Shaping a minibinder against deoxycytidine triphosphate deaminase

The target was deoxycytidine triphosphate deaminase, an enzyme of nucleotide metabolism. Its site brought together helical and loop residues near the start of the chain with a helix near the end, and mixed charged side chains with nonpolar ones.

Target sequence: MLGYDEFTKLNARYRVIHPFNPELMDGDGYVLTVRDDVEIRYLEHRNLVSHEIVFVPPDHVAHLTAKSRFGRLGISFLNAAKVHSGFVGRLALEVVNLNNDRDSVTIRKGEPFMHFELMRREGAPRPYQGRYMFQFMDDAEVEMYLELIGRELGGSMDVDILRELAEGRVRAVEEI

Starting binder, a helical minibinder of 63 residues: LTPLQIESFEDTREAWAKKNGVPPFGEENIDDFFAWFEKLYDFTPAELAELRQLARERARAAQ

Here is the predicted structure of the unmutated complex.
């Protein structure tokens, strides 16, 4: 995994986390925060969206670890813990409330919920081009990342393809 | 350099300053920051010169 110095240097070149708050660096990764208040009733399935956009460069892969405090509240996580090389977007964490007392669980905007860790990968990169590319990003955010990618990674990531993916992106939780 | 890279550079410099117990964006620590920053990641000499100039301008604005 990339340690503090390596992570922050990679972020300086590729904006791996946006917005980046240095106070949220923790160990060998970055603590992502919840974008919106969410109330999760007993047995309810919900999506928690990150405040931050992540960009996993083509030579890296990312791993997610949910904060253990949510498991102690009875929240179960359904998605895989990996983020593909070349992914750009906000992250959605799929959860179900399995609280033994059948209580509702409220998760507040700005609450830490995932730990994001980077690892170098080997071999020729095959950057993500899936349906969730650029998810939950606005037009200005997309253009800023297309400019960065075009300048720094144009030989590895095809901006024309990425622009087409951005046009069809998921913009709201209700669309998934 | 793109706007996102400039924003990341300033965030990184602030984090480094805090870790080292020095004023954020102070002109007196620019050389120490770049000695650390240049070791571990390849930027071109032209890119590094641009970032050094941004750091000097940011330091003057903070006075």
């Amino acid at each position: 995994m990339l340690g503090y110095d390596e992570f922050t240097k990679l972020n300086a070149r590729y904006r791996v986390i946006h917005p980046f708050n240095p106070e949220l660096m923790d160990g060998d990764g970055y603590v992502l925060t919840v974008r919106d208040d969410v109330e999760i009733r007993y047995l309810e399935h919900r999506n928690l969206v990150s405040h931050e956009i992540v960009f996993v460069p083509p030579d890296h892969v990312a791993h997610l670890t949910a904060k253990s405090r949510f498991g102690r509240l009875g929240i179960s996580f359904l998605n895989a813990a990996k983020v593909h090389s070349g992914f750009v977007g906000r992250l959605a964490l799929e959860v179900v409330n399995l609280n033994n007392d059948r209580d509702s669980v409220t998760i507040r905007k700005g609450e830490p919920f995932m730990h994001f860790e980077l690892m170098r990968r080997e071999g020729a990169p095959r950057p993500y081009q899936g349906r969730y590319m650029f998810q939950f990003m606005d037009d200005a955010e997309v253009e800023m990342y297309l400019e960065l990618i075009g300048r720094e990674l144009g030989g590895s990531m095809d901006v024309d393809i990425l622009r087409e993916l951005a046009e069809g992106r998921v913009r709201a939780v209700e669309e998934i | 350099l793109t706007p996102l890279q400039i924003e990341s550079f300033e965030d990184t410099r602030e984090a480094w300053a805090k870790k080292n117990g020095v004023p954020p964006f102070g002109e007196e620590n620019i050389d120490d920051f770049f000695a650390w920053f240049e070791k571990l990641y390849d930027f071109t000499p032209a890119e590094l010169a641009e970032l050094r100039q941004l750091a000097r301008e940011r330091a003057r604005a903070a006075q």

All structures and binding effects here were computed, and experiments might show otherwise. Each candidate was made from the reference, the best design up to that point, and compared with it.

The first candidate changed the binder's L to Q at position 4, Q to E at position 5 and K to R at position 19. L4 had nestled among target R15, H18, M144, Y145 and L148. Q5 had touched target L148 and hydrogen-bonded to E152 and the R13 backbone, while K19 formed a salt bridge with target D5. Predicted binding was greatly reduced, and no reliable pose emerged. A polar group in a largely nonpolar pocket and an acid beside target E152 were both plausible causes.

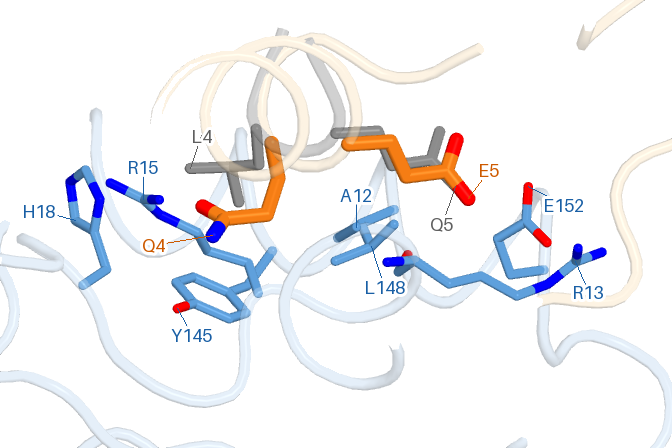
L to Q at position 4 and Q to E at position 5, overlaid on the reference pose near target R15, L148 and E152, with old side chains gray, new ones orange and target residues blue. The close-ups each come from a single predicted structure, whose polar contacts are dashed; the text follows the consensus of the predictions, so the two can differ.

Next came S to P at position 8, F to Y at position 37 and F to T at position 43. Binder S8 had rested on target A12 and hydrogen-bonded to R15 and the N11 backbone; the two phenylalanines had touched target A12 and R13, respectively. The modelled interaction became much weaker, with no dependable placement. Proline lacks serine's hydroxyl and disrupts helices, making it a likely, though not isolated, cause.

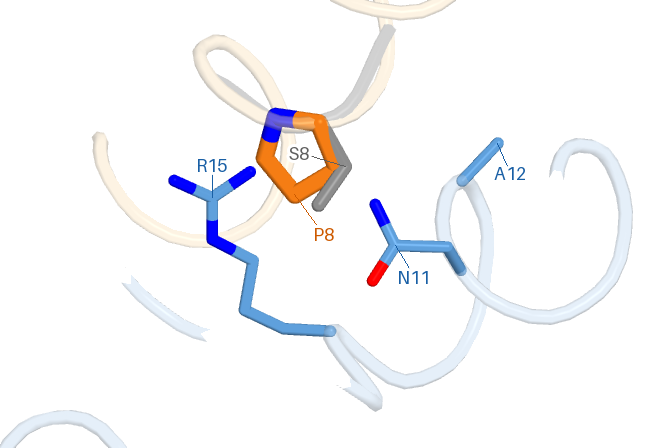
S to P at position 8, overlaid on the reference pose beside target N11, A12 and R15.

Another candidate combined K to L at position 18, K to E at position 19 and F to N at position 37. The binder's lysines had paired with target E23 and D5, respectively, and F37 lay against target A12. It was predicted to bind far more weakly and had no clear pose. Removing both salt bridges and facing one acid with another probably hurt, as might the loss of the ring.

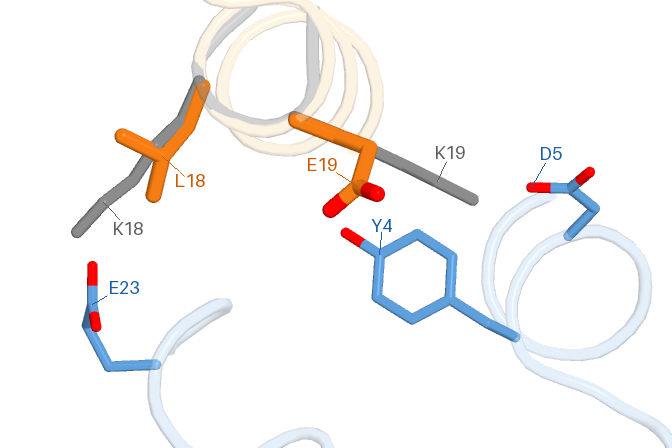
K to L at position 18 and K to E at position 19, overlaid on the reference pose with target D5 and E23.

S to V at position 8 was then tried alone, replacing the binder serine that bonded to target N11 and R15. This substitution was expected to reduce affinity sharply, and the binder could not be placed with confidence. Valine is only a little larger, but it is branched and has no hydroxyl, suggesting that this spot required small size, hydrogen bonding or both.

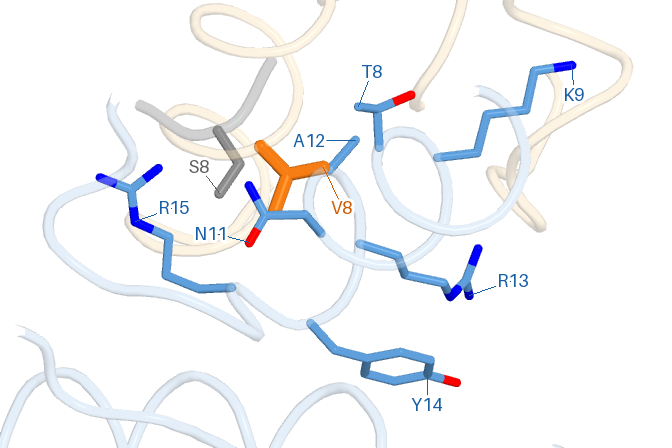
S to V at position 8, overlaid on the reference pose among target N11, A12 and R15.

The substitution T to S at position 44 concerned a binder loop residue with no lasting target contact. Predicted binding improved, and this candidate became the reference. Serine made no steady contact either, so the interface offered no explanation.

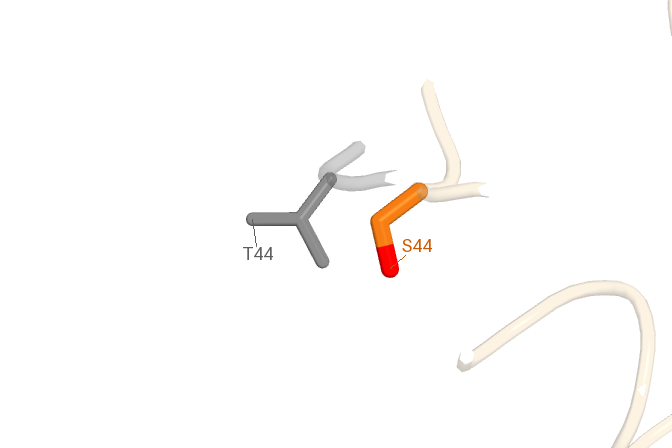
T to S at position 44, with no target residue close enough to be drawn.

The following candidate carried Q to W at position 5, K to H at position 18 and F to Y at position 43. Binder Q5 had bonded to target R13 and E152, K18 had paired with target E23, and F43 lay on target A12 and R13. The modelled interaction weakened greatly, leaving the pose uncertain. Tryptophan probably could not reproduce glutamine's two hydrogen bonds, and histidine, being mostly uncharged, is a poor stand-in for lysine.

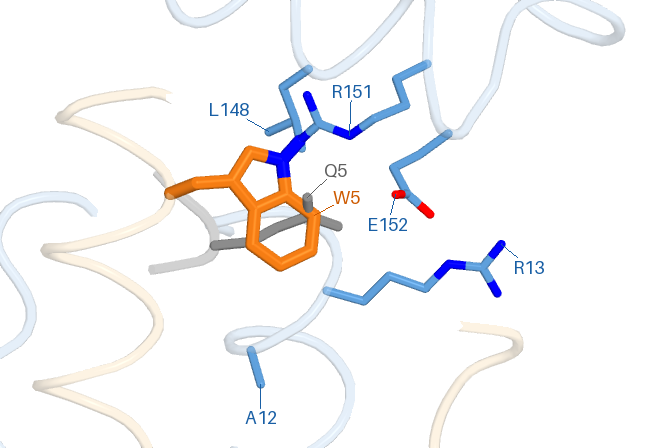
Q to W at position 5, near target R13, L148 and E152.

At the start of the binder, L to I at position 1 altered a residue that only grazed target R151. The candidate was predicted to bind more weakly. Isoleucine grazed the same arginine, while binder K18 and L40 gained packing against target E23 and D5, respectively. These contacts did not account for the decline.

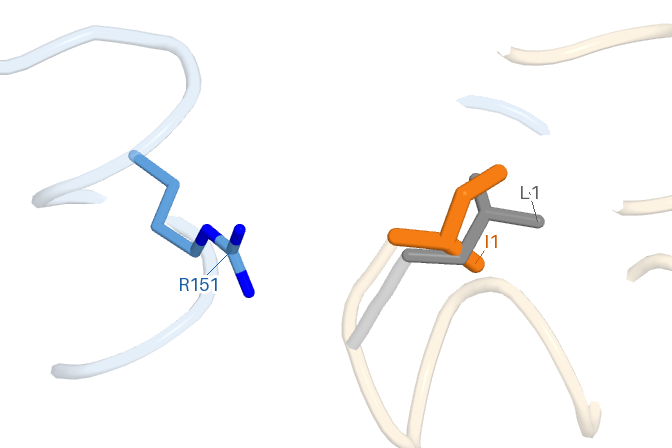
L to I at position 1, beside target R151.

E to Y at position 7, D to I at position 11 and D to Y at position 42 were tested together. Binder E7 and D11 had both formed salt bridges with target R15, and D42 had a backbone hydrogen bond to target R13. Predicted binding fell steeply, and no trustworthy pose remained. Removing three acids from a surface rich in arginine and lysine may have cost too much electrostatic attraction.

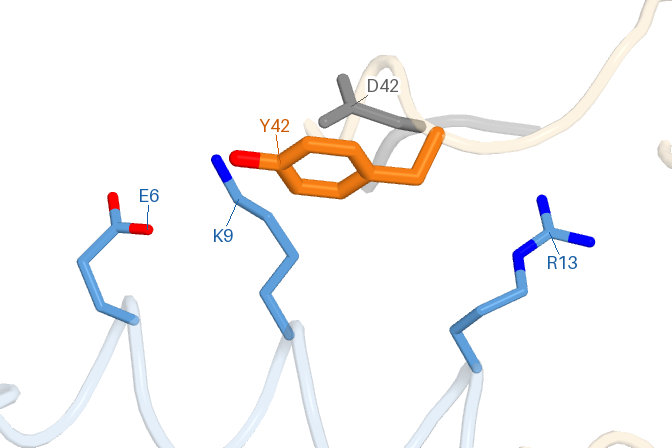
D to Y at position 42, overlaid on the reference pose near target E6, K9 and R13.

Then came E to L at position 7, L to H at position 40 and Y to F at position 41. Binder E7 had paired with target R15, L40 had brushed target K9, and Y41 had rested on target K9 and A12. The set was expected to enhance affinity, and all three were carried forward. Binder L7 only skimmed target R15 and H18, while H40 and F41 kept their predecessors' contacts. The salt bridge from position 7 was thus dispensable here, perhaps because binder D11 remained to partner target R15. The source of the gain was unclear.

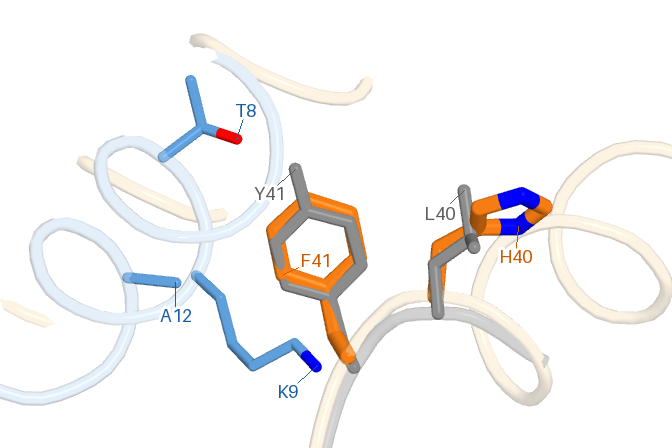
L to H at position 40 and Y to F at position 41, with target T8, K9 and A12.

A further candidate joined A to L at position 15, D to W at position 42 and F to Y at position 43. Binder A15 had touched target P22, and F43 target A12 and R13. Binder D42 by now had a salt bridge with target K9 as well as its backbone bond to R13. The candidate was predicted to bind much more weakly, without a settled pose. Tryptophan could not supply the charge, and leucine may have crowded the target's proline.

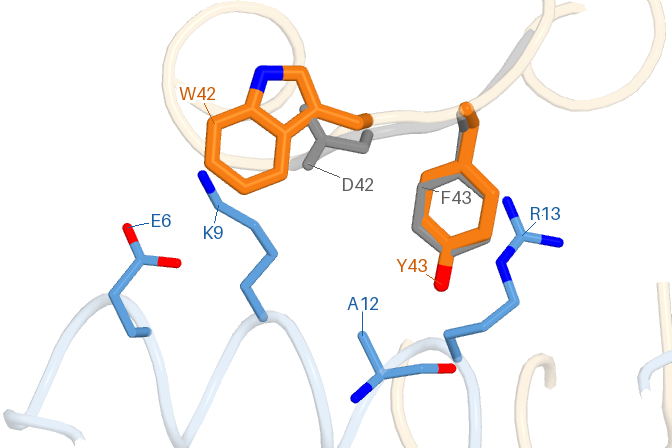
D to W at position 42 and F to Y at position 43, overlaid on the reference pose by target K9, A12 and R13.

The next substitutions were L to M at position 1, P to V at position 3 and Q to L at position 5. Binder L1 had lightly touched target R151, and P3 target M144 and E147, whereas Q5 bonded to target R13 and E152. The modelled interaction grew far weaker, and the placement was unreliable. Leucine cannot hydrogen-bond through its side chain, so the loss of glutamine was again a suspect, although it had never been replaced alone.

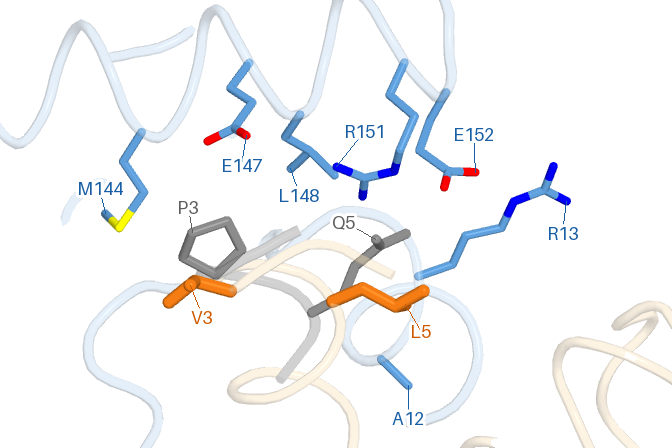
P to V at position 3 and Q to L at position 5, near target R13, M144, E147 and E152.

S to W at position 8 put a large ring where the binder's serine had sat against target N11, A12 and R15. Predicted binding was severely reduced, with no convincing pose. Together with the valine and proline candidates, this suggested a tight space suited to a small hydrogen-bonding side chain.

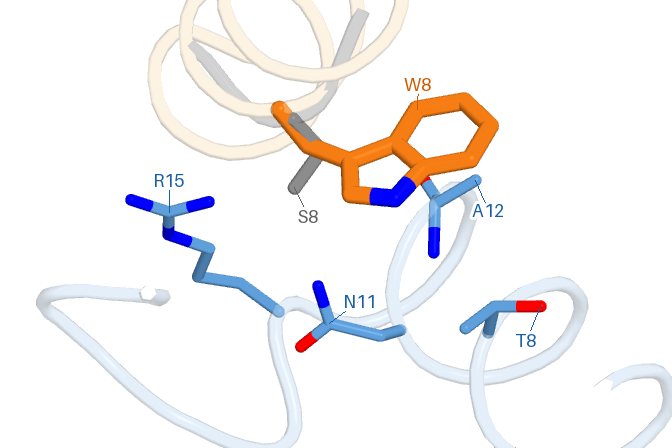
S to W at position 8, overlaid on the reference pose among target T8, N11, A12 and R15.

I to K at position 6, F to Y at position 25 and R to Q at position 58 changed three binder residues that had no persistent contact with the target. This candidate was predicted to bind more tightly and took over as the reference. The new residues also lacked steady contacts, but binder D11 regained the packing against target F20 seen in the starting design. An indirect effect on the binder's shape or seating was possible, though it could not be assigned to any one substitution.

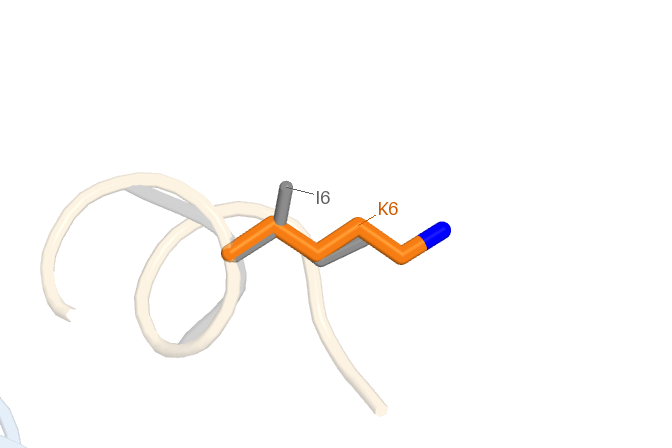
I to K at position 6, with no target residue near enough to be shown.

The candidate after that had L to W at position 4, L to D at position 7 and D to Q at position 42. Binder L4 had occupied the pocket by target Y145 and L148, L7 had skimmed target R15 and H18, and D42 had engaged target K9 and R13. A large reduction in affinity was expected, and the pose was left unresolved. Tryptophan may have overfilled the pocket, and glutamine gave up the charge that attracted target K9.

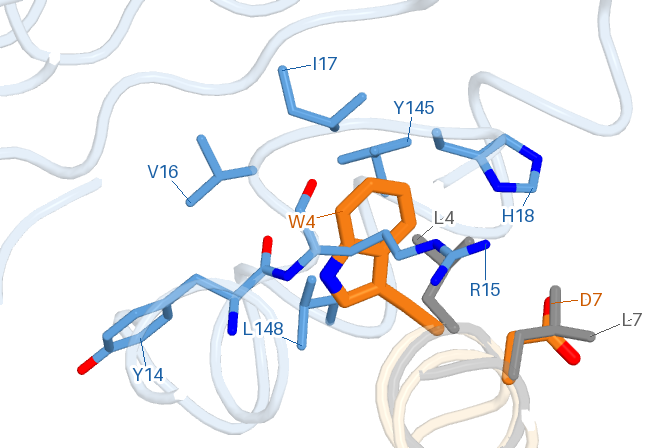
L to W at position 4 and L to D at position 7, overlaid on the reference pose by target R15, H18, Y145 and L148.

P to Q at position 3 was combined with E to K at position 10 and F to M at position 34. Of the old binder residues, P3 made glancing contact with target M144 and E147, and the others had no steady target partner. The modelled interaction got stronger, so all three entered the reference. Binder Q3 packed against target M144 and formed a backbone hydrogen bond to E147, while K10 and M34 had no lasting contacts. Unlike proline, glutamine has a backbone NH to donate, which offered a plausible reason, though the substitution was not tested alone.

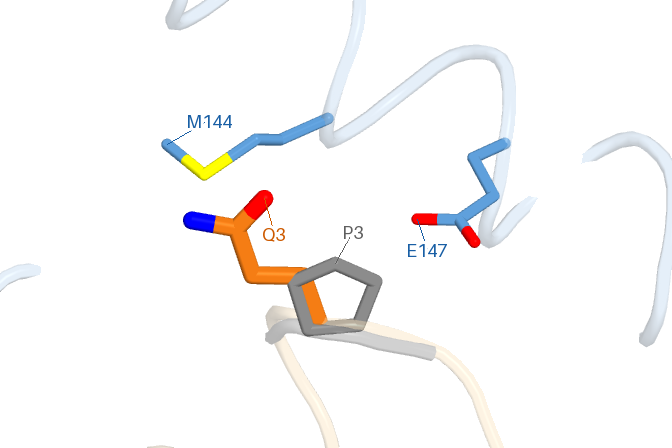
P to Q at position 3, beside target M144 and E147.

F to Y at position 43, previously seen only in combinations, was tried by itself. The binder's phenylalanine had lain against target A12 and R13. Predicted binding was reduced, and the reference stood. Tyrosine still packed on target R13 but traded packing on A12 for a hydrogen bond to its backbone. The new bond apparently did not repay the lost nonpolar contact or the cost of stripping water from the hydroxyl.

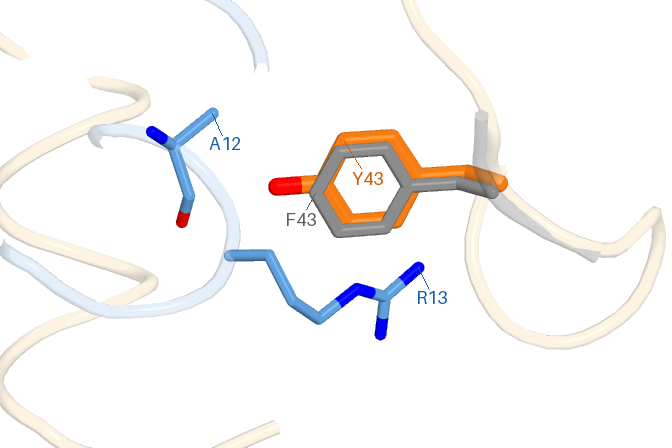
F to Y at position 43, with target A12 and R13.

The best design overall was the candidate that introduced Q3, K10 and M34, which also inherited K6, L7, Y25, H40, F41, S44 and Q58. It was predicted to bind far more tightly than the starting binder, with a confidently modelled interface.

Final sequence: LTQLQKLSFKDTREAWAKKNGVPPYGEENIDDFMAWFEKHFDFSPAELAELRQLAREQARAAQ

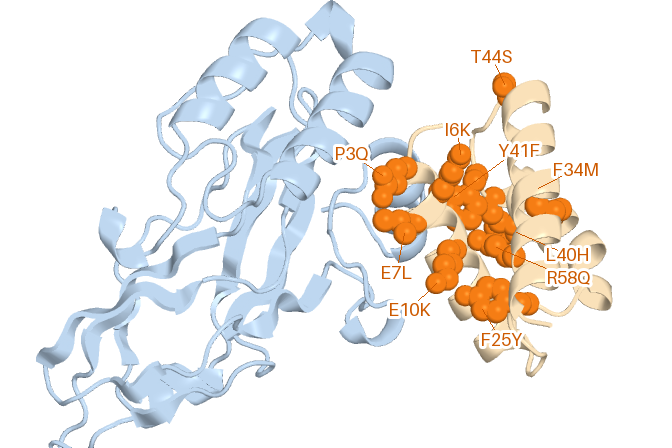
The whole final complex, with the target pale blue, the binder pale orange and side chains that differ from the start as orange spheres.

For this target, the predictions favored an interface carried largely by the binder's first helix. They favored a medium-sized nonpolar leucine at position 4 for the pocket by target Y145 and L148, a neutral hydrogen-bonding glutamine at position 5 between target R13 and E152, and a small serine at position 8 against target N11 and R15. The preferred design also had Q3 against target M144 and E147, a small A15 against target P22, and the plain rings of F41 and F43 over target A12. Its charges complemented the target's, with binder D11 facing R15, K18 facing E23, D42 facing K9 and E47 facing R13.

The clearest things to avoid, according to the predictions, were branched or bulky nonpolar residues at binder position 8, an added hydroxyl at position 43 and isoleucine at position 1. Replacing binder L4, Q5, K18 or D42 was also disfavored, although that evidence came only from combined substitutions. The predicted gains came from candidates that kept these core residues and varied the rim of the interface or positions away from it.